# Substitutions at a designed interface on cofilin-2

## The target surface

The binder covered a stretch of cofilin-2 centred on the helical residues L111, K112, K114, M115, I116 and A118 to D122, with Q136 on a nearby strand. This surface was mixed: L111, M115 and I116 offered greasy side chains, K112, K114 and K121 carried positive charge, and S119, S120 and D122 were polar. Cofilin-2 is an actin-binding protein.

Target sequence, cofilin-2: MASGVTVNDEVIKVFNDMKVRKSSTQEEIKKRKKAVLFCLSDDKRQIIVEEAKQILVGDIGDTVEDPYTSFVKLLPLNDCRYALYDATYETKESKKEDLVFIFWAPESAPLKSKMIYASSKDAIKKKFTGIKHEWQVNGLDDIKDRSTLGEKLGGNVVVSLEGKPL

The starting binder was a small helical protein that met this surface with two helices. From helix 1, binder residues E19, D23 and Y26 lay against target L111, and M30 against A118. From helix 2, binder D36 met S119 to D122, while V39, T42, L43, Y46 and E50 ran from A118 back to K112.

Starting binder sequence: SPPLGPLTPAERRYFDRRENPLDREYRRLMREGAPDSDVRPTLEKYLVLEAAENAVRRRAAAQ

Predicted structure:
């Protein structure tokens, strides 16, 4: 298997919780993840959920005005991450919500880190059964403009992302 | 982990000359959207190079 890096079970649990969206109460809905980061463990043997690097649905409209901008601010400038972002977007016909798998690999990241993440991405993506959108991002210039994500979600038919016109 | 001493200038040049092509290859693979299986050989070369560098640096620290 690629590089010998394994995927911690909690990463898979987080993905499934975000995908299924099984919630009944308003308190459960507020605790759903909008965005989450994954990183290498200290020993570099596992991909794990990065502690304290998330946005909850309940944060939006409280501590988080714009979840996309807040998500971009979580990304470290000098190291790689994987992420899941639960994008809410509109087409002319409907409002939609899809998970996006993001491989963040900035130029300033150490070469070893970039290669470990780049050689592990298919292995982690295979654990994310049914994910439809993957995005490799190499720097802030690629991701700070939300219109690029709009294109990946549906090309020219996407007219807004997170309530902001494209 | 074992302490790592410094490289001499000649040693630094030796390892830089071998790491730089791996960085270029990585950049190409990323531009092409390459699969994990295409990146893995580059990572393996880097790990061999890193192990050799660390061995030199451990000997330097023992001085």
């Amino acid at each position: 298997m690629a590089s010998g890096v394994t995927v911690n079970d909690e990463v898979i649990k987080v993905f499934n919780d975000m995908k299924v969206r099984k919630s009944s109460t308003q308190e459960e809905i507020k605790k759903r993840k909008k965005a989450v980061l994954f990183c290498l463990s200290d020993d570099k043997r596992q991909i794990i959920v990065e502690e304290a690097k998330q946005i909850l649905v309940g944060d939006i409209g409280d501590t988080v005005e714009d979840p996309y901008t807040s998500f971009v601010k979580l990304l470290p400038l000098n190291d790689c991450r994987y992420a899941l972002y639960d994008a809410t977007y509109e087409t002319k016909e409907s409002k939609k919500e899809d998970l996006v798998f993001i491989f963040w690999a900035p130029e300033s990241a150490p070469l070893k880190s970039k290669m470990i993440y780049a050689s592990s991405k298919d292995a982690i993506k295979k654990k994310f059964t049914g994910i439809k959108h993957e995005w490799q991002v190499n720097g802030l210039d690629d991701i700070k403009d939300r219109s690029t994500l709009g294109e990946k979600l549906g090309g020219n038919v996407v007219v807004s992302l997170e309530g902001k016109p494209l | 982990s074992p302490p790592l001493g410094p490289l001499t200038p000649a040693e630094r040049r030796y390892f830089d000359r071998r790491e730089n092509p791996l960085d270029r290859e990585y950049r190409r693979l990323m531009r092409e959207g390459a699969p994990d299986s295409d990146v893995r050989p580059t990572l393996e070369k880097y790990l061999v190079l890193e192990a050799a560098e660390n061995a030199v640096r451990r000997r330097a620290a023992a001085q």

Every structure here was computed, and the changes in binding reflect how a structure prediction model scored each variant's interface; nothing was measured. Each step altered the working design, the best-ranked version so far, which was replaced only when a variant ranked better.

## The M115 and I116 contact

Step 1 tested the substitution L43Y. The variant ranked far worse, and the working design stayed as it was. Binder L43 had rested on target M115 and I116; with tyrosine there, the model no longer settled on a reliable placement. Tyrosine is bulkier and more polar than leucine, which may have suited this greasy spot poorly.

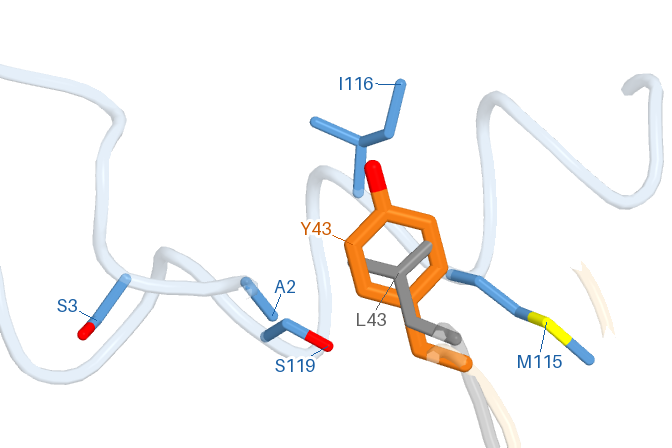
Close-up of L43Y, with the old side chain in gray, the new one in orange and target residues, including M115 and I116, in blue. Each close-up shows one of several predicted models, with close polar atoms joined by dashes; some don't hold up in repeat predictions, and the text doesn't count them.

## Position 46, beside L111 and K112

Step 2 combined D23S and Y46L. Together they were predicted to diminish binding greatly, so neither was kept. Binder D23 had touched target L111, and binder Y46 had spanned L111, K112 and M115. No dependable interface was predicted for the pair, and the step could not show which substitution did the harm.

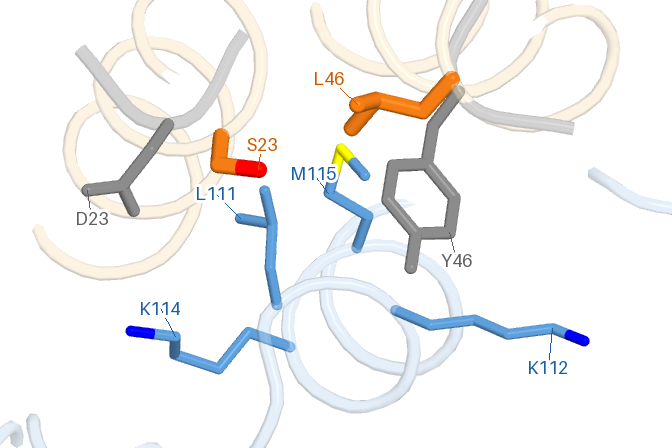
Close-up of Y46L and D23S, laid onto the earlier design's pose, with target L111, K112, K114 and M115.

Step 3 tested Y46I alone. It too ranked far worse, leaving the working design unchanged. Tyrosine's contacts with target L111, K112 and M115 had no trustworthy counterpart in the variant. Isoleucine is greasy but has no aromatic ring, and the loss of that ring probably mattered.

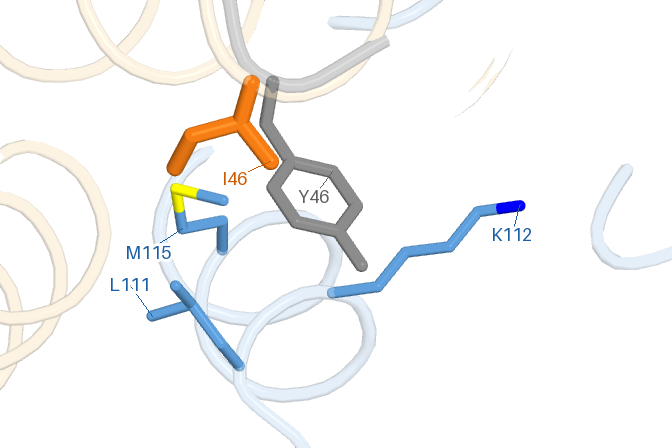
Close-up of Y46I, laid onto the earlier design's pose, with target L111, K112 and M115.

## Towards A118 and D122

Step 4 joined M30Q to L43F. The pair ranked far worse and was dropped. Binder M30 had lain against target A118, its backbone hydrogen-bonded to Q136, while L43 had covered M115 and I116. The prediction lost confidence in the whole arrangement. Glutamine put a polar group where a greasy one had been, and phenylalanine added bulk, but the two effects could not be separated.

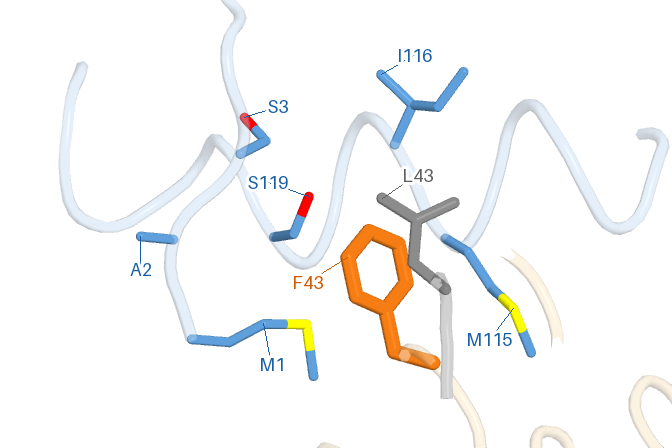
Close-up of L43F, with target residues including S3, M115, I116 and S119.

Step 5 paired D36E with Y46L. Binding was predicted to diminish greatly, and the working design was retained. Binder D36 had been richly engaged: its side chain formed a salt bridge with target K121 and hydrogen bonds to the backbone of K121, D122 and A123, though its negative charge also sat near that of D122. Glutamate keeps the charge on a longer side chain. Since Y46 changed as well and the model gave no firm pose, the cause stayed open.

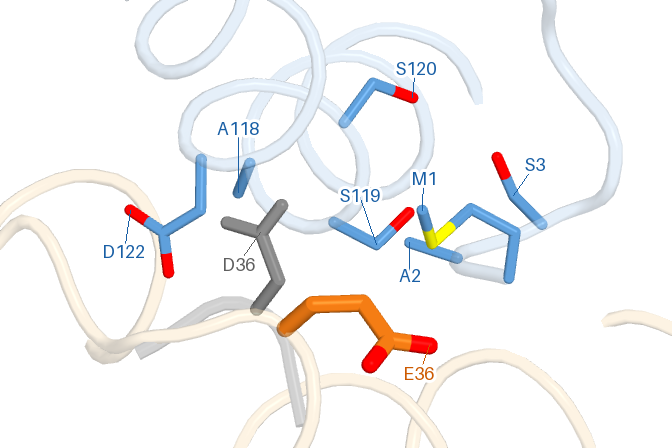
Close-up of D36E, laid onto the earlier design's pose, with target residues including A118, S119, S120 and D122.

Step 6 introduced M30H and R40Y. This combination ranked far worse and was not carried forward. Binder M30 had its contact with target A118 and its backbone bond to Q136; R40 had made only glancing contact with A2, S3 and S119. Again no convincing interface emerged. Exchanging greasy methionine for the more polar histidine may have contributed, but the pairing hid each substitution's share.

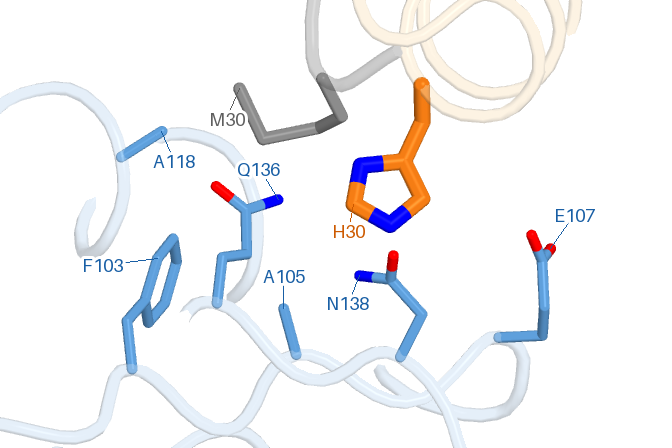
Close-up of M30H, with target residues including A118, E107 and Q136.

## Around M115

Step 7 brought together N20R and T42L. The variant ranked better and became the new working design. Binder residue 20 had no steady contact with the target before or after, whereas residue 42 touched target M115 in both versions. Binder V39 also gained contact with M115, while A34 lost a backbone hydrogen bond to K121 and D36 lost some of its contacts. These mixed changes did not explain the gain, nor did the step divide credit between the two substitutions.

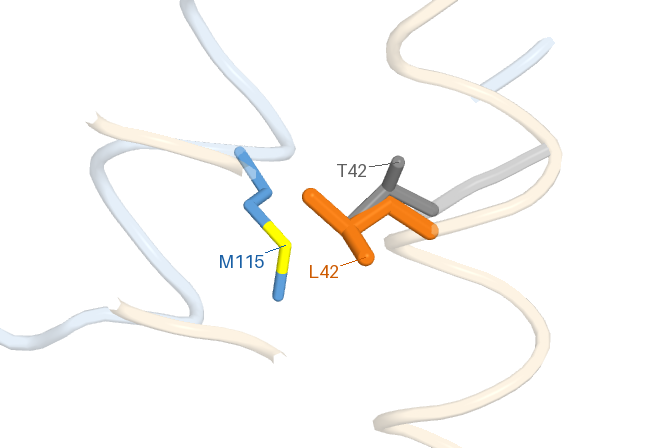
Close-up of T42L, with target M115.

Step 8 tested Y26K. It was predicted to diminish binding greatly, and the working design held. Binder Y26 had covered target L111, K114 and M115; K26 instead met M115 and S119, with a hydrogen bond to S119, in a different overall pose. Placing a positive lysine in a region that includes target K114 was probably unfavorable, and the aromatic ring was lost too.

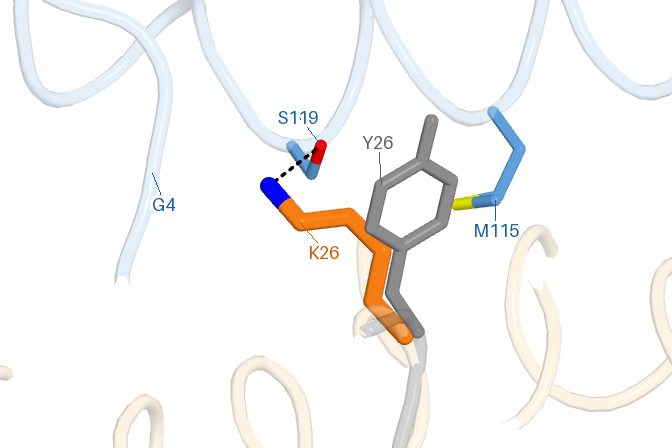
Close-up of Y26K, with the old binder laid onto the new pose, and target G4, M115 and S119.

Step 9 made Y46R and L47E together. The variant ranked far worse and was set aside. Binder Y46 had reached target L111, K112 and M115, but R46 kept only M115. At position 47, leucine had made slight contact with K112, and glutamate made similarly slight contact with M1, A2 and K112. Arginine lacks tyrosine's aromatic ring and brings positive charge near K112, a plausible but unisolated cause.

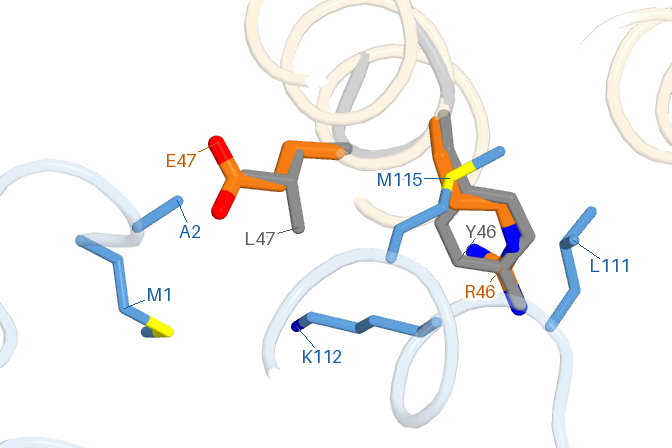
Close-up of Y46R and L47E, with target residues including L111, K112 and M115.

## The edges of the contact and position 36

Step 10 tested R40K. It ranked about the same, so the working design was left alone. Binder R40 had rested on target S3, and K40 rested on S119 instead. Both side chains are long and positively charged, which may be why the exchange made little difference.

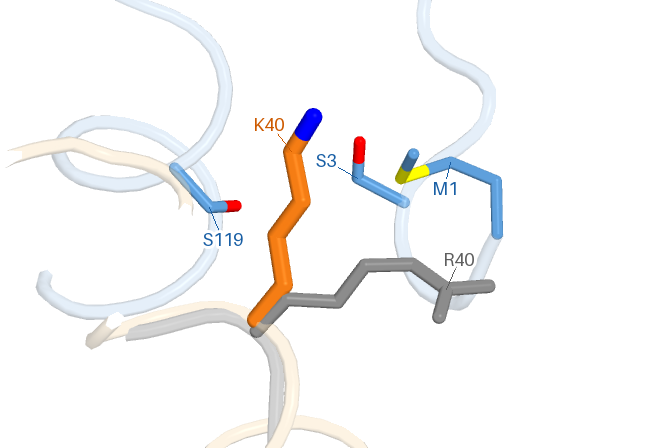
Close-up of R40K, with target M1, S3 and S119.

Step 11 tested D23V. Predicted binding was essentially unchanged, and the substitution was not adopted. Both D23 and V23 lay against target L111. Elsewhere, binder A34 regained its backbone hydrogen bond to K121, and D36 regained contact with S120 and a backbone bond to D122, yet the ranking did not move. The negative charge at position 23 appeared dispensable.

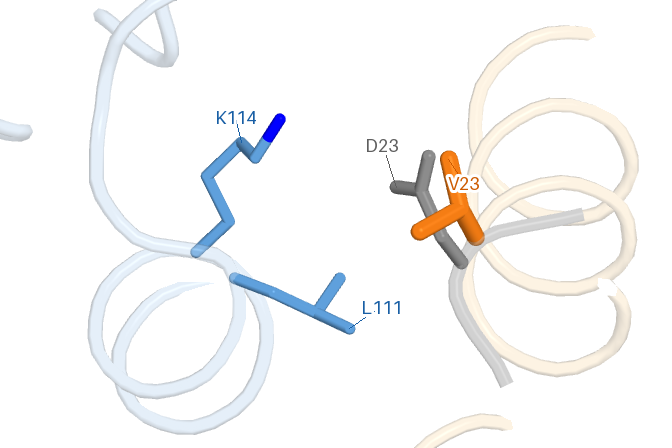
Close-up of D23V, with target L111 and K114.

Step 12 tested L42E. The ranking again barely shifted, and leucine remained in the working design. Both side chains touched target M115, although binder Y46 lost its own contact with that residue. A greasy side chain therefore did not seem essential at position 42.

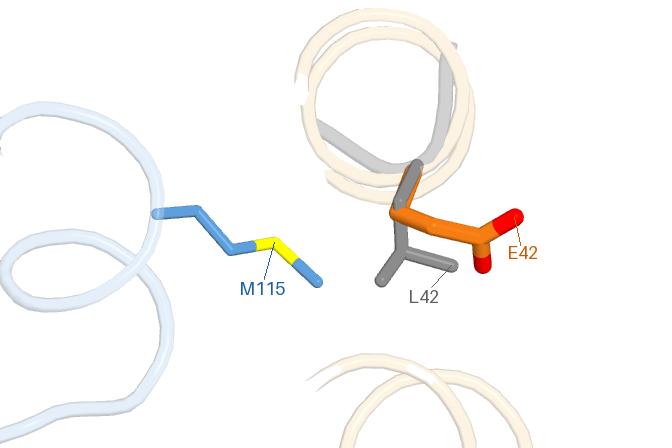
Close-up of L42E, with target M115.

Step 13 tested D36S. It ranked better and was carried forward as the new working design. Binder D36 had a salt bridge with target K121, but its negative charge lay close to that of D122. S36 gave up the salt bridge, while its side chain hydrogen-bonded to the backbone of A118, K121 and D122 and its own backbone bonded to D122. Relief from the like charge at D122 may have outweighed the lost attraction to K121.

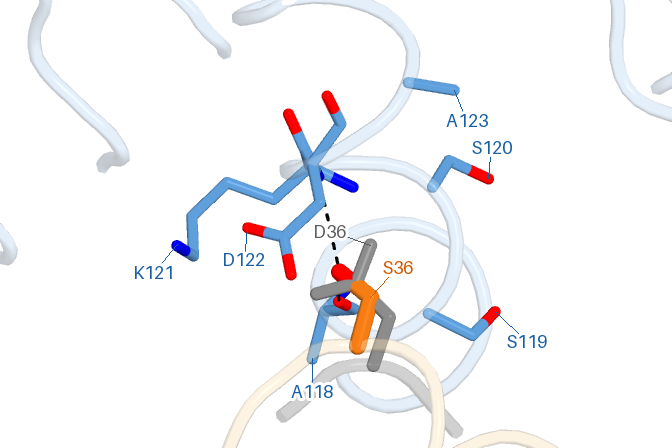
Close-up of D36S, with target residues including A118, S119, K121 and D122.

## Back along the helix to K112

Step 14 combined R27H with E50Y. The pair was predicted to diminish binding greatly, and the working design was kept. H27 gained a hydrogen bond to target E107, where R27 had lacked a steady contact. Binder E50 had both touched K112 and formed a salt bridge with it; Y50 kept only the touch. Losing the opposite charge beside K112 may have hurt, but the step did not isolate it.

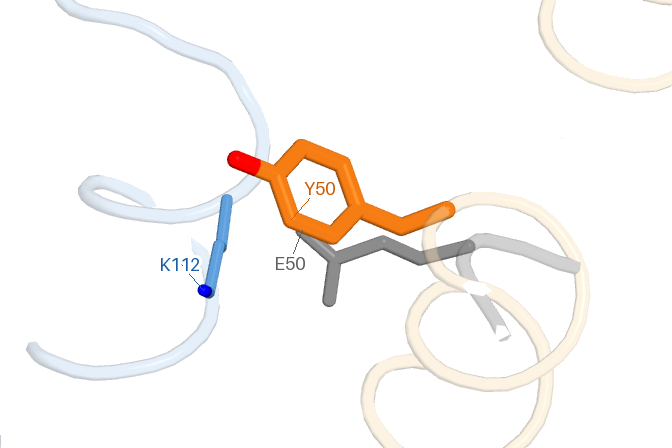
Close-up of E50Y, with target K112.

Step 15 tested Y46F. It ranked about the same, and tyrosine was retained. F46 met the same target residues as Y46: L111, K112 and M115. The two differ only in tyrosine's hydroxyl group, which seemed to add little, while the aromatic ring was preserved.

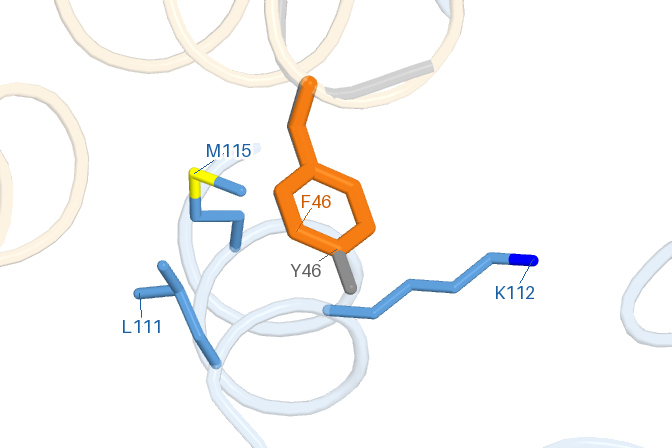
Close-up of Y46F, with target L111, K112 and M115.

Step 16 tested L43R. It ranked worse, and the working design stood. R43 still touched target M115 and I116, and it added contact with S119 and hydrogen bonds to S119 and the backbone of S3. These did not make up for the change; a bulky, charged side chain was probably a poor match for the greasy M115 and I116.

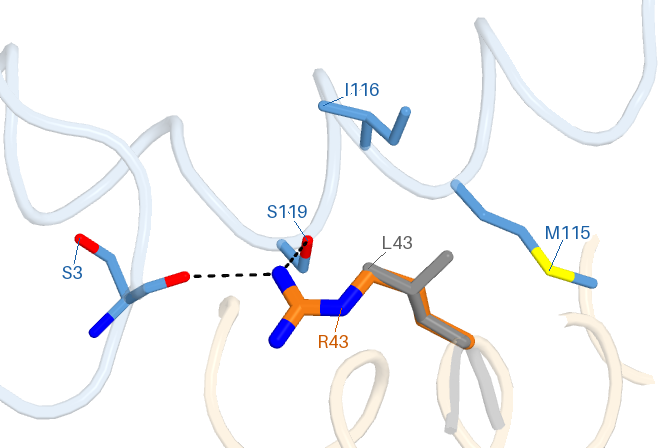
Close-up of L43R, with target S3, M115, I116 and S119.

## The final design and what the target favors

The overall best was the design from step 13, which carried N20R, T42L and D36S and was predicted to bind far better than the start.

Final binder sequence: SPPLGPLTPAERRYFDRRERPLDREYRRLMREGAPSSDVRPLLEKYLVLEAAENAVRRRAAAQ

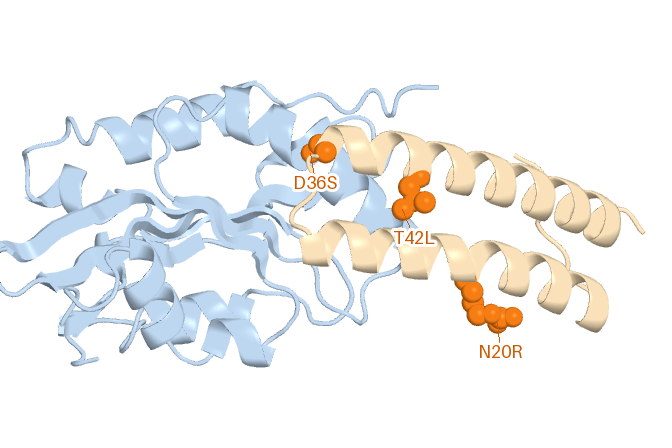
The whole final complex, with the target in pale blue, the binder in pale orange and the side chains that differ from the start as orange spheres.

For this surface, the predictions favored an aromatic side chain at binder position 46, against target L111, K112 and M115. Tyrosine and phenylalanine ranked alike, isoleucine alone failed, and leucine and arginine failed in combinations. Tyrosine was also favored at position 26, where lysine fared far worse. At position 43, leucine suited M115 and I116; tyrosine and arginine each ranked worse alone, and phenylalanine failed alongside M30Q.

Near D122, the predictions favored a small, uncharged, hydrogen-bonding serine at position 36 over aspartate; glutamate failed only together with Y46L, so its own effect is uncertain. Keeping methionine at position 30 and glutamate at position 50, opposite K112, looked prudent, though their replacements were tried only in pairs.

Other positions were more forgiving. Position 40 accepted arginine or lysine, position 23 aspartate or valine, and position 42 leucine or glutamate. The benefit of step 7 remains shared between N20R and T42L. Overall, the predictions advise against giving up the aromatic ring at position 46, placing lysine at position 26, or putting bulky or charged groups against M115 and I116 from position 43.